# Reading a Minibinder Interface on D-aminoacyl-tRNA Deacylase

## The target and its site

What are we binding? The target is a bacterial D-aminoacyl-tRNA deacylase, an enzyme that removes D-amino acids wrongly attached to tRNA. The sequence shown may be one domain of it.

Target sequence: MKALLQKVNDASVAINGRVYSRIGRGLLVFLCVVRGDTVEDVNYLCKKIPVLRVFDDPSGRMNLSIKEIGGELLVVSQFTLAARLGKGKRLSFDNAESSGKAREMYKLFTNRLTGEGLPVSTGIFGEYMEISLTNAGPVTILVDSREKKPQQQNHKTQTGDLRSSG

The binder is a 67-residue minibinder, and each round tries an edit on the best design so far.

Starting binder sequence: GDDAWRTRRVEFVDDDGNTARAEVSVKRVDGETHIKLRLPGDNRKNSEVAFALVAQAILDAQADAAS

Predicted complex (target, then binder):
């Protein structure tokens, strides 16, 4: 199970042009359910995320966890797929178990994170979502339950200069 | 307003051979980086590839803003 953690000043999910959920300061979590994921993968991520020291202390060092700052979590799935079960593709729910399993794993993940005493907001599983955030730091962390230790670092990569037709 | 959205399109092929698309838009406002993501509705397969591409696009946008 993989989670991309984005440190934010705020984040929101919009569905059909309307804000569905919003958080202030905290973490935006992109959750990827991988084939063969189990409860153990959920437990690993839900134990790691609340204690990651990615928030600044008064001296400007990343020494505080999301718990210590009283931050919020916004969890979004990599699957927007539950809507396909009800939309125009009559053919082939042959992978419905993968979609249903992914939904089950997201529910388990969000429930376990909430059980850690954190405010957890979500999108709608399977809906087309517009996700908006204000970056903080910047801090981005990739956590993989199938690798023993997450990497905690600020990633410096150069984004291609794509000019919007404005 | 003065800082236009810079949009990167991330395209990939799912297990059914369908093209799926994500969009990552970046804008700087008063030293803050704003990111907008439009995630595909149809991407039920190749989730690991889509995740990696979206992750890379966020990292690239964040690194550009941190410079």
């Amino acid at each position: 199970m993989k989670a991309l953690l984005q440190k934010v000043n705020d984040a929101s999910v919009a569905i059909n042009g309307r804000v569905y959920s919003r958080i202030g300061r905290g973490l935006l979590v992109f959750l990827c359910v991988v084939r063969g994921d189990t409860v153990e993968d959920v437990n690993y991520l839900c134990k790691k995320i609340p204690v990651l020291r990615v928030f600044d202390d008064p001296s400007g060092r990343m020494n505080l966890s999301i718990k210590e700052i009283g931050g919020e979590l916004l969890v979004v799935s990599q699957f927007t797929l539950a809507a396909r079960l009800g939309k125009g593709k009559r053919l082939s729910f042959d992978n419905a178990e993968s979609s249903g399993k992914a939904r089950e794993m997201y529910k388990l993940f969000t429930n376990r994170l909430t059980g850690e005493g954190l405010p957890v907001s979500t999108g709608i599983f399977g809906e087309y979502m517009e996700i908006s955030l204000t970056n903080a730091g910047p801090v981005t962390i990739l956590v993989d339950s199938r690798e023993k230790k997450p990497q905690q670092q600020n990633h410096k990569t150069q984004t291609g200069d794509l000019r919007s037709s404005g | 307003g003065d800082d236009a959205w810079r949009t990167r399109r991330v395209e990939f092929v799912d297990d059914d051979g369908n093209t799926a698309r994500a969009e990552v838009s970046v804008k700087r406002v008063d030293g803050e980086t704003h990111i907008k993501l439009r995630l595909p509705g149809d991407n039920r397969k190749n989730s690991e590839v889509a995740f990696a591409l979206v992750a890379q696009a966020i990292l690239d946008a964040q690194a550009d803003a941190a410079s």

Structures and binding outcomes alike come from a structure prediction model, not from experiment.

Where does the binder sit? Its strand 3 runs alongside the target strand M129 to N135, with binder T33, I35, L37 and L39 pairing backbone to backbone. Binder R38 forms a salt bridge with target E130. Helix 1 of the binder covers a largely nonpolar patch: its F51 reaches target K2, A3, L4, F30 and C32, while its Q62 hydrogen-bonds to target Q6 and T140.

## Outer strands and the start of the helix

Q: Binder N18 lies on strand 2. What does N18H do?

A: Predicted binding is unchanged, and the edit is not kept. Neither N18 nor H18 holds a steady contact with the target, which probably explains the flat result. The pose shifts a little, so binder R44 gains target S98 while H34 and L39 loosen their hold on T134 and I131.

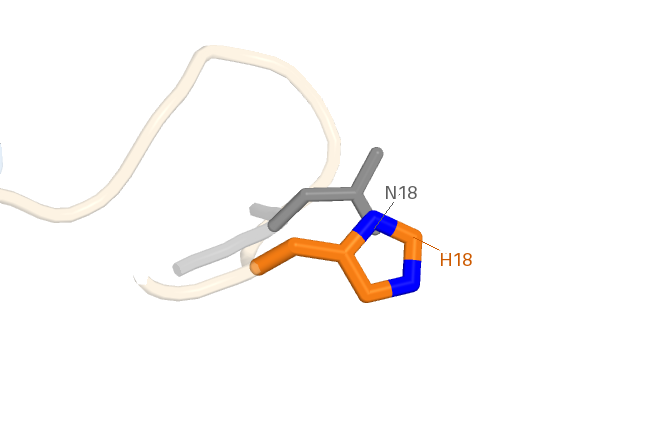
Close-up of N18H, old side chain gray and new one orange, with the old binder laid onto the new pose; no target residue (blue) is close enough to be drawn. Throughout, dashed lines are the polar contacts of just the one model drawn; the text follows the consensus of the predictions, so the two can differ.

Q: Binder R9 is on strand 1. What if its charge goes, with R9V?

A: The calculation sees no real difference, so R9 stays. The arginine has no steady target contact to lose, and the valine finds none, though the pose moves somewhat. A charge that meets nothing on the target likely counts for little here.

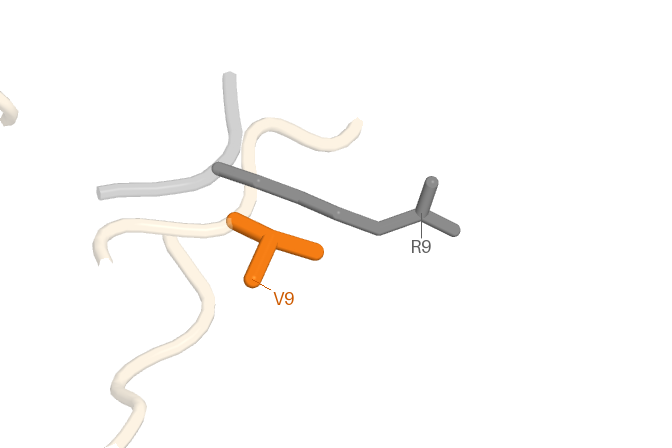
Close-up of R9V; no target residue is close enough to be drawn.

Q: Binder S47 stands near the start of helix 1. How does S47P fare?

A: It is predicted to bind more tightly, and P47 joins the best design so far. Serine rests on target Q78; proline, in a shifted pose, rests on target F79 instead. A plausible reason is that proline's nonpolar side chain suits an aromatic neighbor better than serine's polar one.

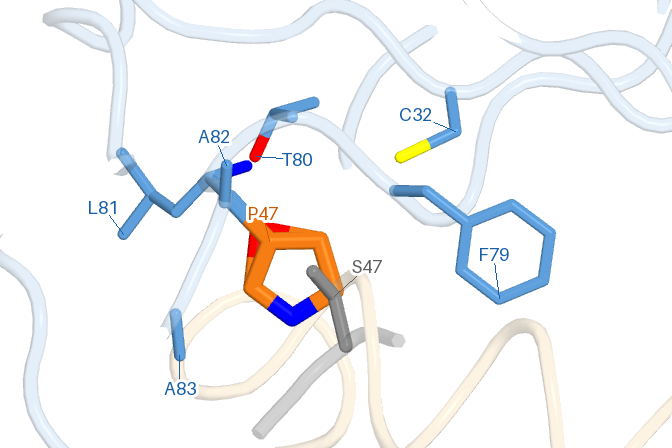
Close-up of S47P, with the old binder laid onto the new pose, near target C32, F79, T80, L81, A82 and A83.

## The pairing strand and the helix facing it

Q: Binder L37 is in the middle of strand 3. Can it be enlarged, with L37F?

A: No: the edit strongly destabilizes the predicted complex, and L37 remains. Leucine touches target F30 while its backbone pairs with I131. With phenylalanine, the model finds no placement it trusts. The larger ring may not fit in the space leucine fills.

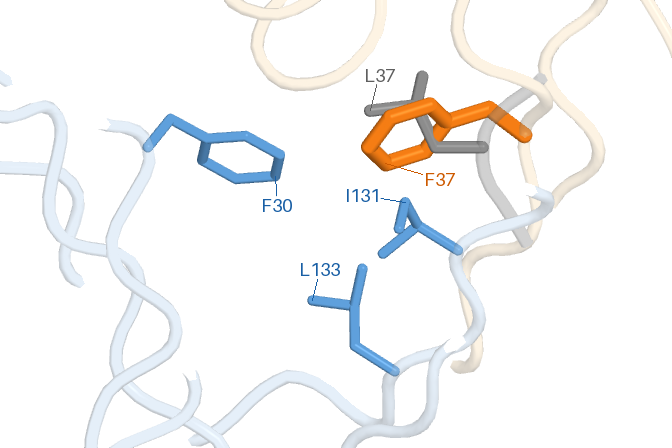
Close-up of L37F, near target F30, I131 and L133.

Q: Binder L59 sits on helix 1. What does L59M change?

A: Predicted binding holds level, and L59 is retained. Leucine leans on target R163, whereas methionine leans on Q153 after a shift in pose. Both side chains are nonpolar and similar in size, which may be why the exchange costs nothing.

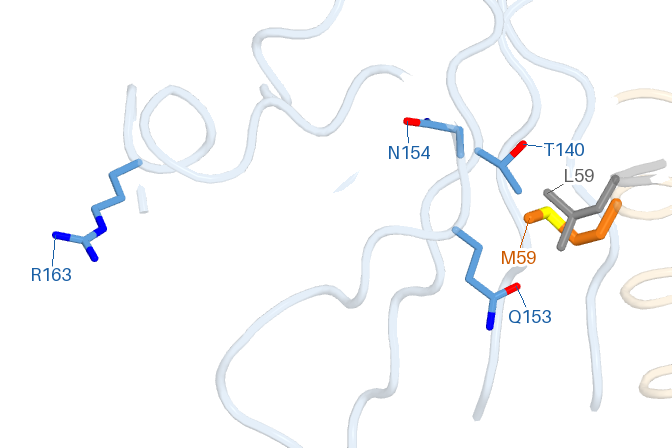
Close-up of L59M, near target T140, Q153, N154 and R163.

Q: Two neighbors on strand 3 change together: T33I/I35V. Does the strand tolerate it?

A: The pair ranks far lower and is dropped. Before, the backbones of binder T33 and I35 pair with target N135 and L133, and I35 also touches L133 with its side chain. Afterward, no reliable pose remains. The contacts don't say which edit does the harm, or why such modest changes cost so much.

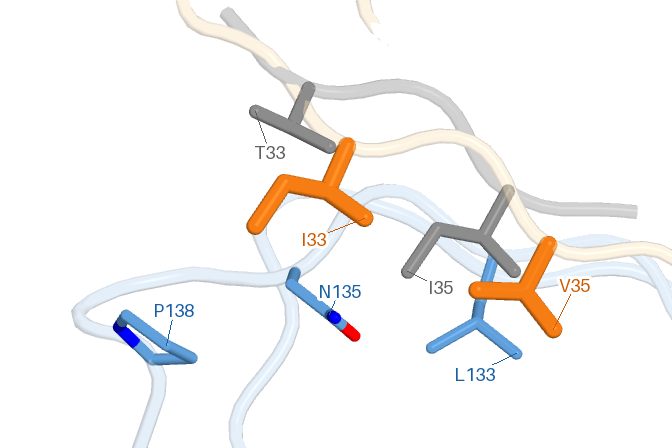
Close-up of T33I/I35V, near target L133, N135 and P138.

Q: Next, one edit on the strand and one on the helix: I35G/F51V. What happens when both side chains shrink?

A: The calculation strongly disfavors the pair, and neither edit is kept. I35 covers target L133, and F51 covers K2, A3, L4, C32, F79 and L142. The variant has no dependable pose. Losing nonpolar bulk at both places is a likely cause, but this round cannot divide the blame.

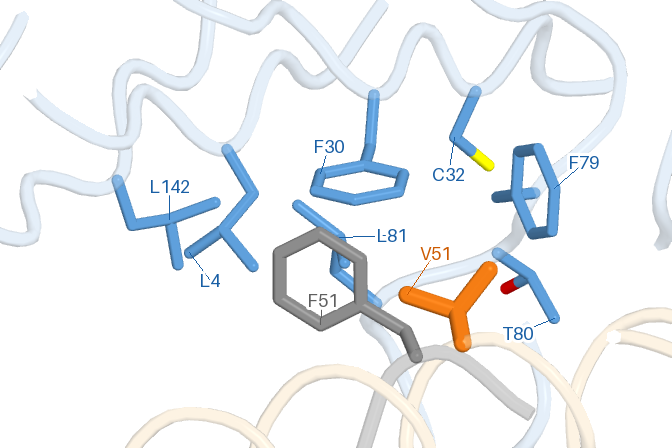
Close-up of F51V, near target L4, F30, C32, F79, T80, L81 and L142.

Q: Binder K36 is also on strand 3. What if it becomes nonpolar, with K36I?

A: Predicted binding is plainly reduced, so the lysine stays. K36 lightly touches target E130, I131 and S132; isoleucine keeps only the last two. Giving up a positive charge near negative E130 may contribute. New contacts from binder L39 to L81 and P47 to Q78 don't make up the difference.

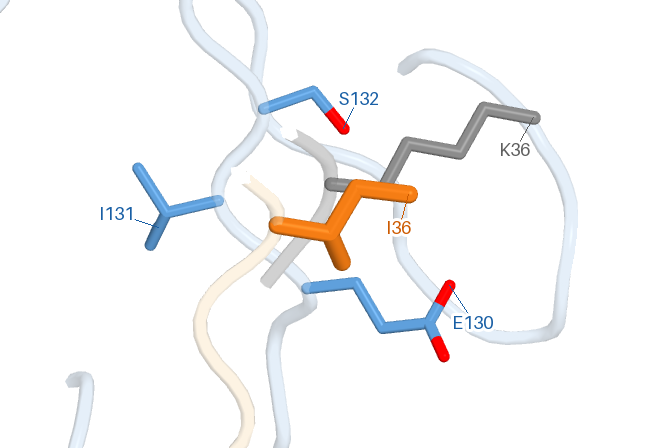
Close-up of K36I, near target E130, I131 and S132.

## Strand 2 and the middle of the helix

Q: Strand 2 and helix 1 change at once: N18F/A55R. What do the two do together?

A: The pair ranks higher, and both edits enter the best design so far. F18 still has no steady target contact. R55 keeps the touch on target L4 that A55 had and adds a hydrogen bond to Q153, something a long, polar side chain can offer. That may help, but the edits arrive together and the pose shifts, so neither earns sole credit.

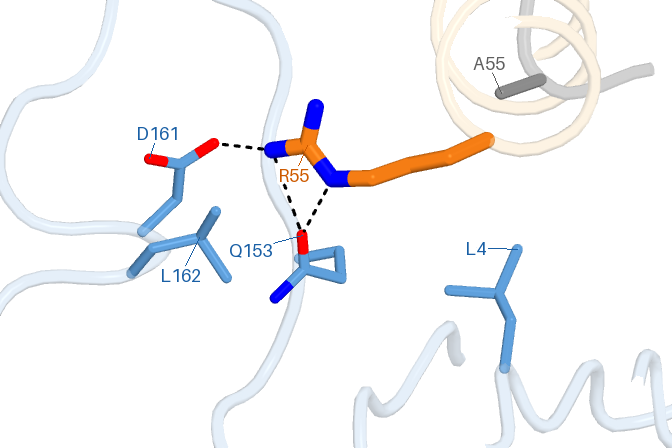
Close-up of A55R, near target L4, Q153, D161 and L162.

Q: Binder A22 is another strand 2 residue. Is there anything to gain from A22L?

A: Predicted binding stays where it was, and A22 is kept. Neither side chain steadily meets the target, so added nonpolar bulk probably has nothing there to cover. Binder P47 picks up target Q78 as the pose moves, without visible benefit.

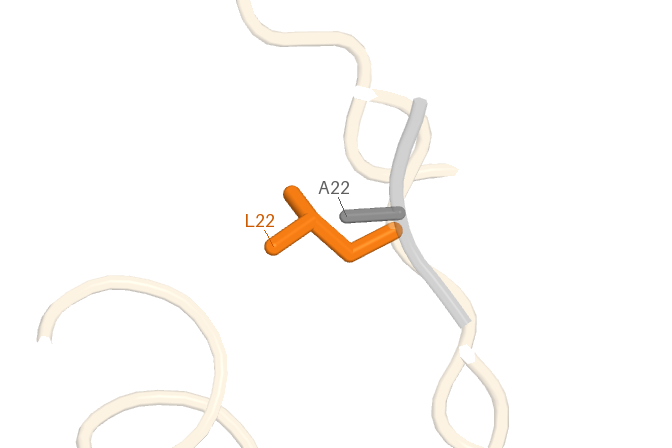
Close-up of A22L; no target residue is close enough to be drawn.

Q: Binder F51 returns, this time alone, as F51M. Does the helix need the aromatic ring?

A: Apparently not: the outcome is about even, though F51 stays in place. Methionine still covers target K2, L4, F30, C32 and L142, losing only A3. Being large and nonpolar may be enough. Elsewhere, L39 gains I131, while P47 loses F79 and L59 loses T140.

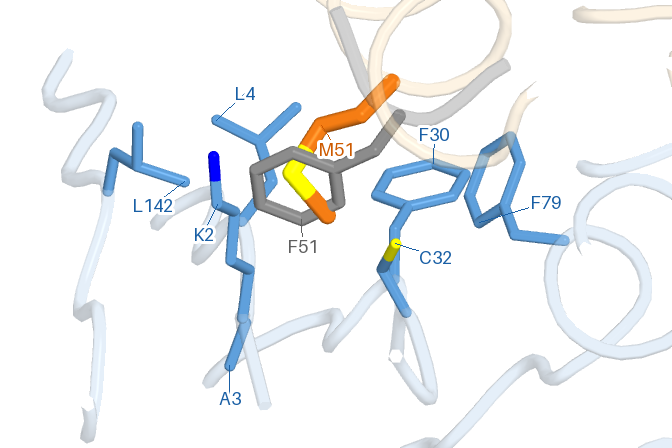
Close-up of F51M, near target K2, A3, L4, F30, C32, F79 and L142.

## The strand's far end, the helix start and the loop

Q: Two strand 3 residues change together: H34D/L39M. Do they matter?

A: The pair makes no clear difference to predicted binding and is not adopted. D34 keeps the hydrogen bond to target T134 but loses H34's closer packing there. L39's light touches on Q78, L81 and Y128 shrink to Y128 alone. Keeping the polar link may help hold the result level, though the paired edits can't be separated.

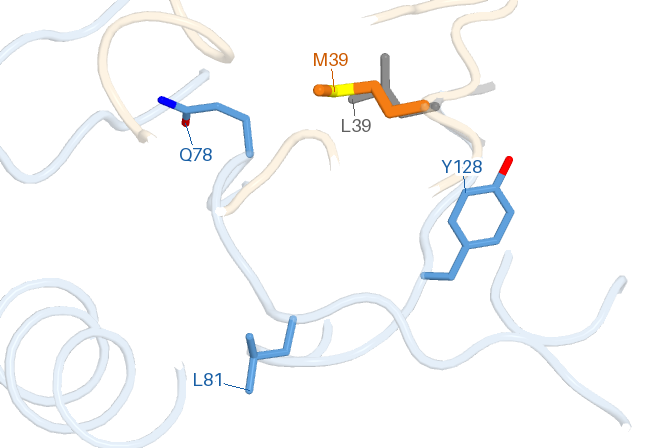
Close-up of L39M, near target Q78, L81 and Y128.

Q: Binder A50 is near the start of helix 1. Does a longer side chain help, as in A50M?

A: It ranks about the same, and A50 remains. Both residues only graze target Q78. The added nonpolar length seems to find no new partner, which fits the flat result.

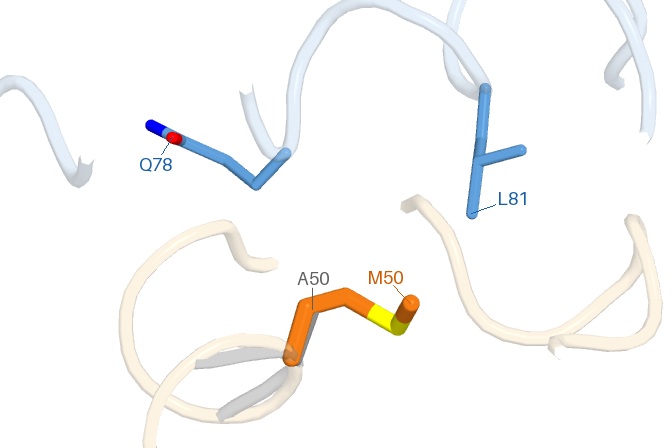
Close-up of A50M, near target Q78 and L81.

Q: Binder R44 lies in the loop before the helix. What if its charge is reversed, with R44E?

A: Predicted binding is unchanged, and R44 stays. Arginine rests against target A82, R84 and L85, while glutamate only brushes L81; binder P47 also loses F79 as the pose shifts. So much lost contact with so little effect suggests that this loop contact carries little weight.

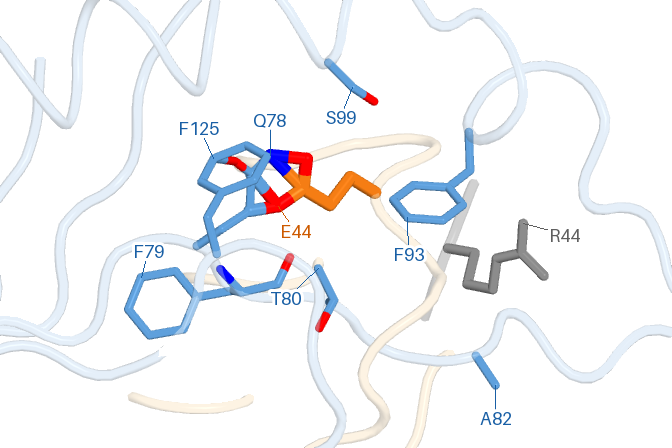
Close-up of R44E, near target Q78, F79, T80, A82, F93, S99 and F125.

## The loop, the strand and the helix again

Q: Next door in the loop is binder K45. What does K45V do?

A: It is favored by the calculation, and V45 joins the best design so far. Yet the contacts don't explain why. Lysine's faint touch on target G88 disappears, valine gains nothing steady, and two other contacts go: R44 with L85 and Q62 with N135.

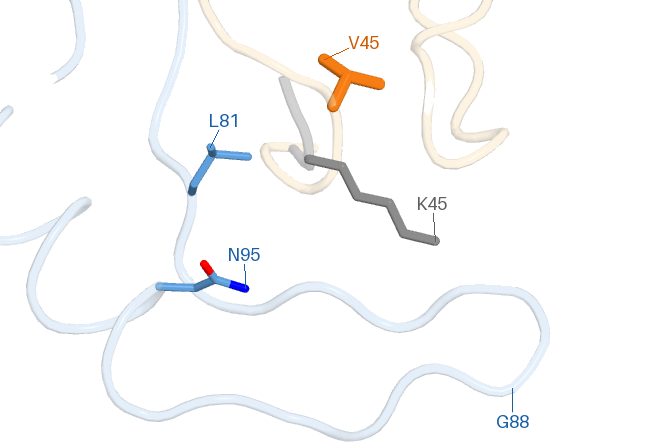
Close-up of K45V, near target L81, G88 and N95.

Q: Binder L37 comes up again, now as L37K. Can this position take a charge?

A: The complex is predicted to be far less stable, and L37 is kept. Leucine's contact with target F30 and its backbone pairing with I131 give way to a pose the model cannot place with confidence. A charged side chain is probably a poor match for nonpolar F30.

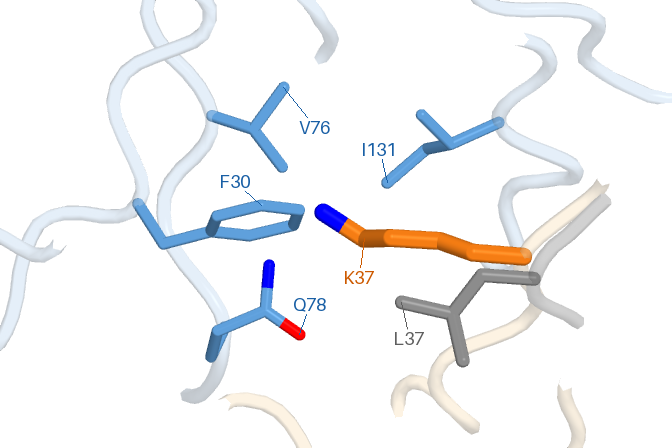
Close-up of L37K, with the variant laid onto the earlier design's pose, near target F30, V76, Q78 and I131.

Q: Binder I58 is on helix 1. Does its shape matter, as tested by I58L?

A: Predicted binding neither rises nor falls, so I58 stays. Isoleucine grazes target Q6, F30 and T140; leucine settles more firmly on F30. Elsewhere L39 gains F79, but R55 loses its hydrogen bond to Q153 and L59 loses N154. Equal size and similar polarity may explain the tie.

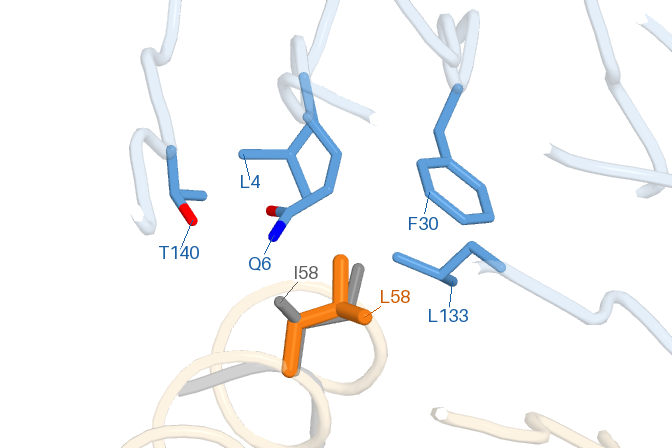
Close-up of I58L, near target L4, Q6, F30, L133 and T140.

The overall best design therefore carries S47P, N18F/A55R and K45V, and is predicted to bind much more tightly than the start.

Final binder sequence: GDDAWRTRRVEFVDDDGFTARAEVSVKRVDGETHIKLRLPGDNRVNPEVAFALVRQAILDAQADAAS

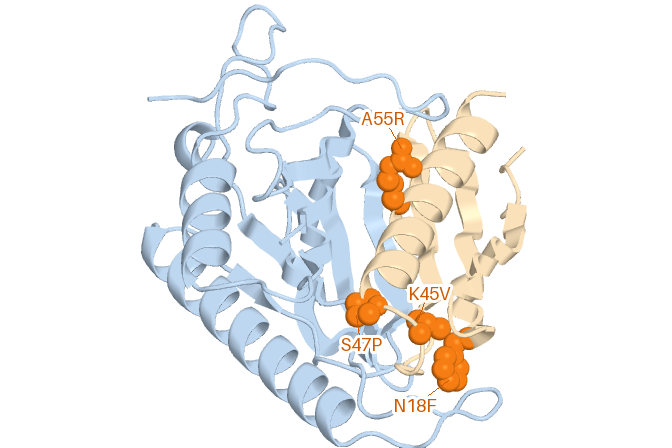
The whole final complex, target pale blue and binder pale orange, with the side chains that differ from the start as orange spheres.

## What this target wants from a binder

The predictions favor a strand that pairs with target I131, L133 and N135, as binder L37, I35 and T33 do. At 37, keep leucine: both a larger aromatic and a charged side chain fare far worse. Treat 33 and 35 with caution, since their edits fail only in combinations. At 36, lysine is favored over isoleucine near E130.

On the helix, position 51 wants a large nonpolar side chain over K2, L4, F30 and C32; phenylalanine and methionine rank alike, while valine fails only alongside I35G. Proline at 47 is favored over serine. Arginine at 55 can reach Q153, but its benefit is never separated from N18F, and that hydrogen bond can vanish without a predicted loss.

In the final model, binder R38 and E48 form salt bridges with target E130 and K2, and Q62 hydrogen-bonds to Q6, N135 and T140. No round tests these three, so keeping them is sensible rather than proven. Valine at 45 is favored for reasons the contacts don't show.

What should a designer avoid? Mainly, disturbing the pairing strand, and counting contacts as if each were worth the same.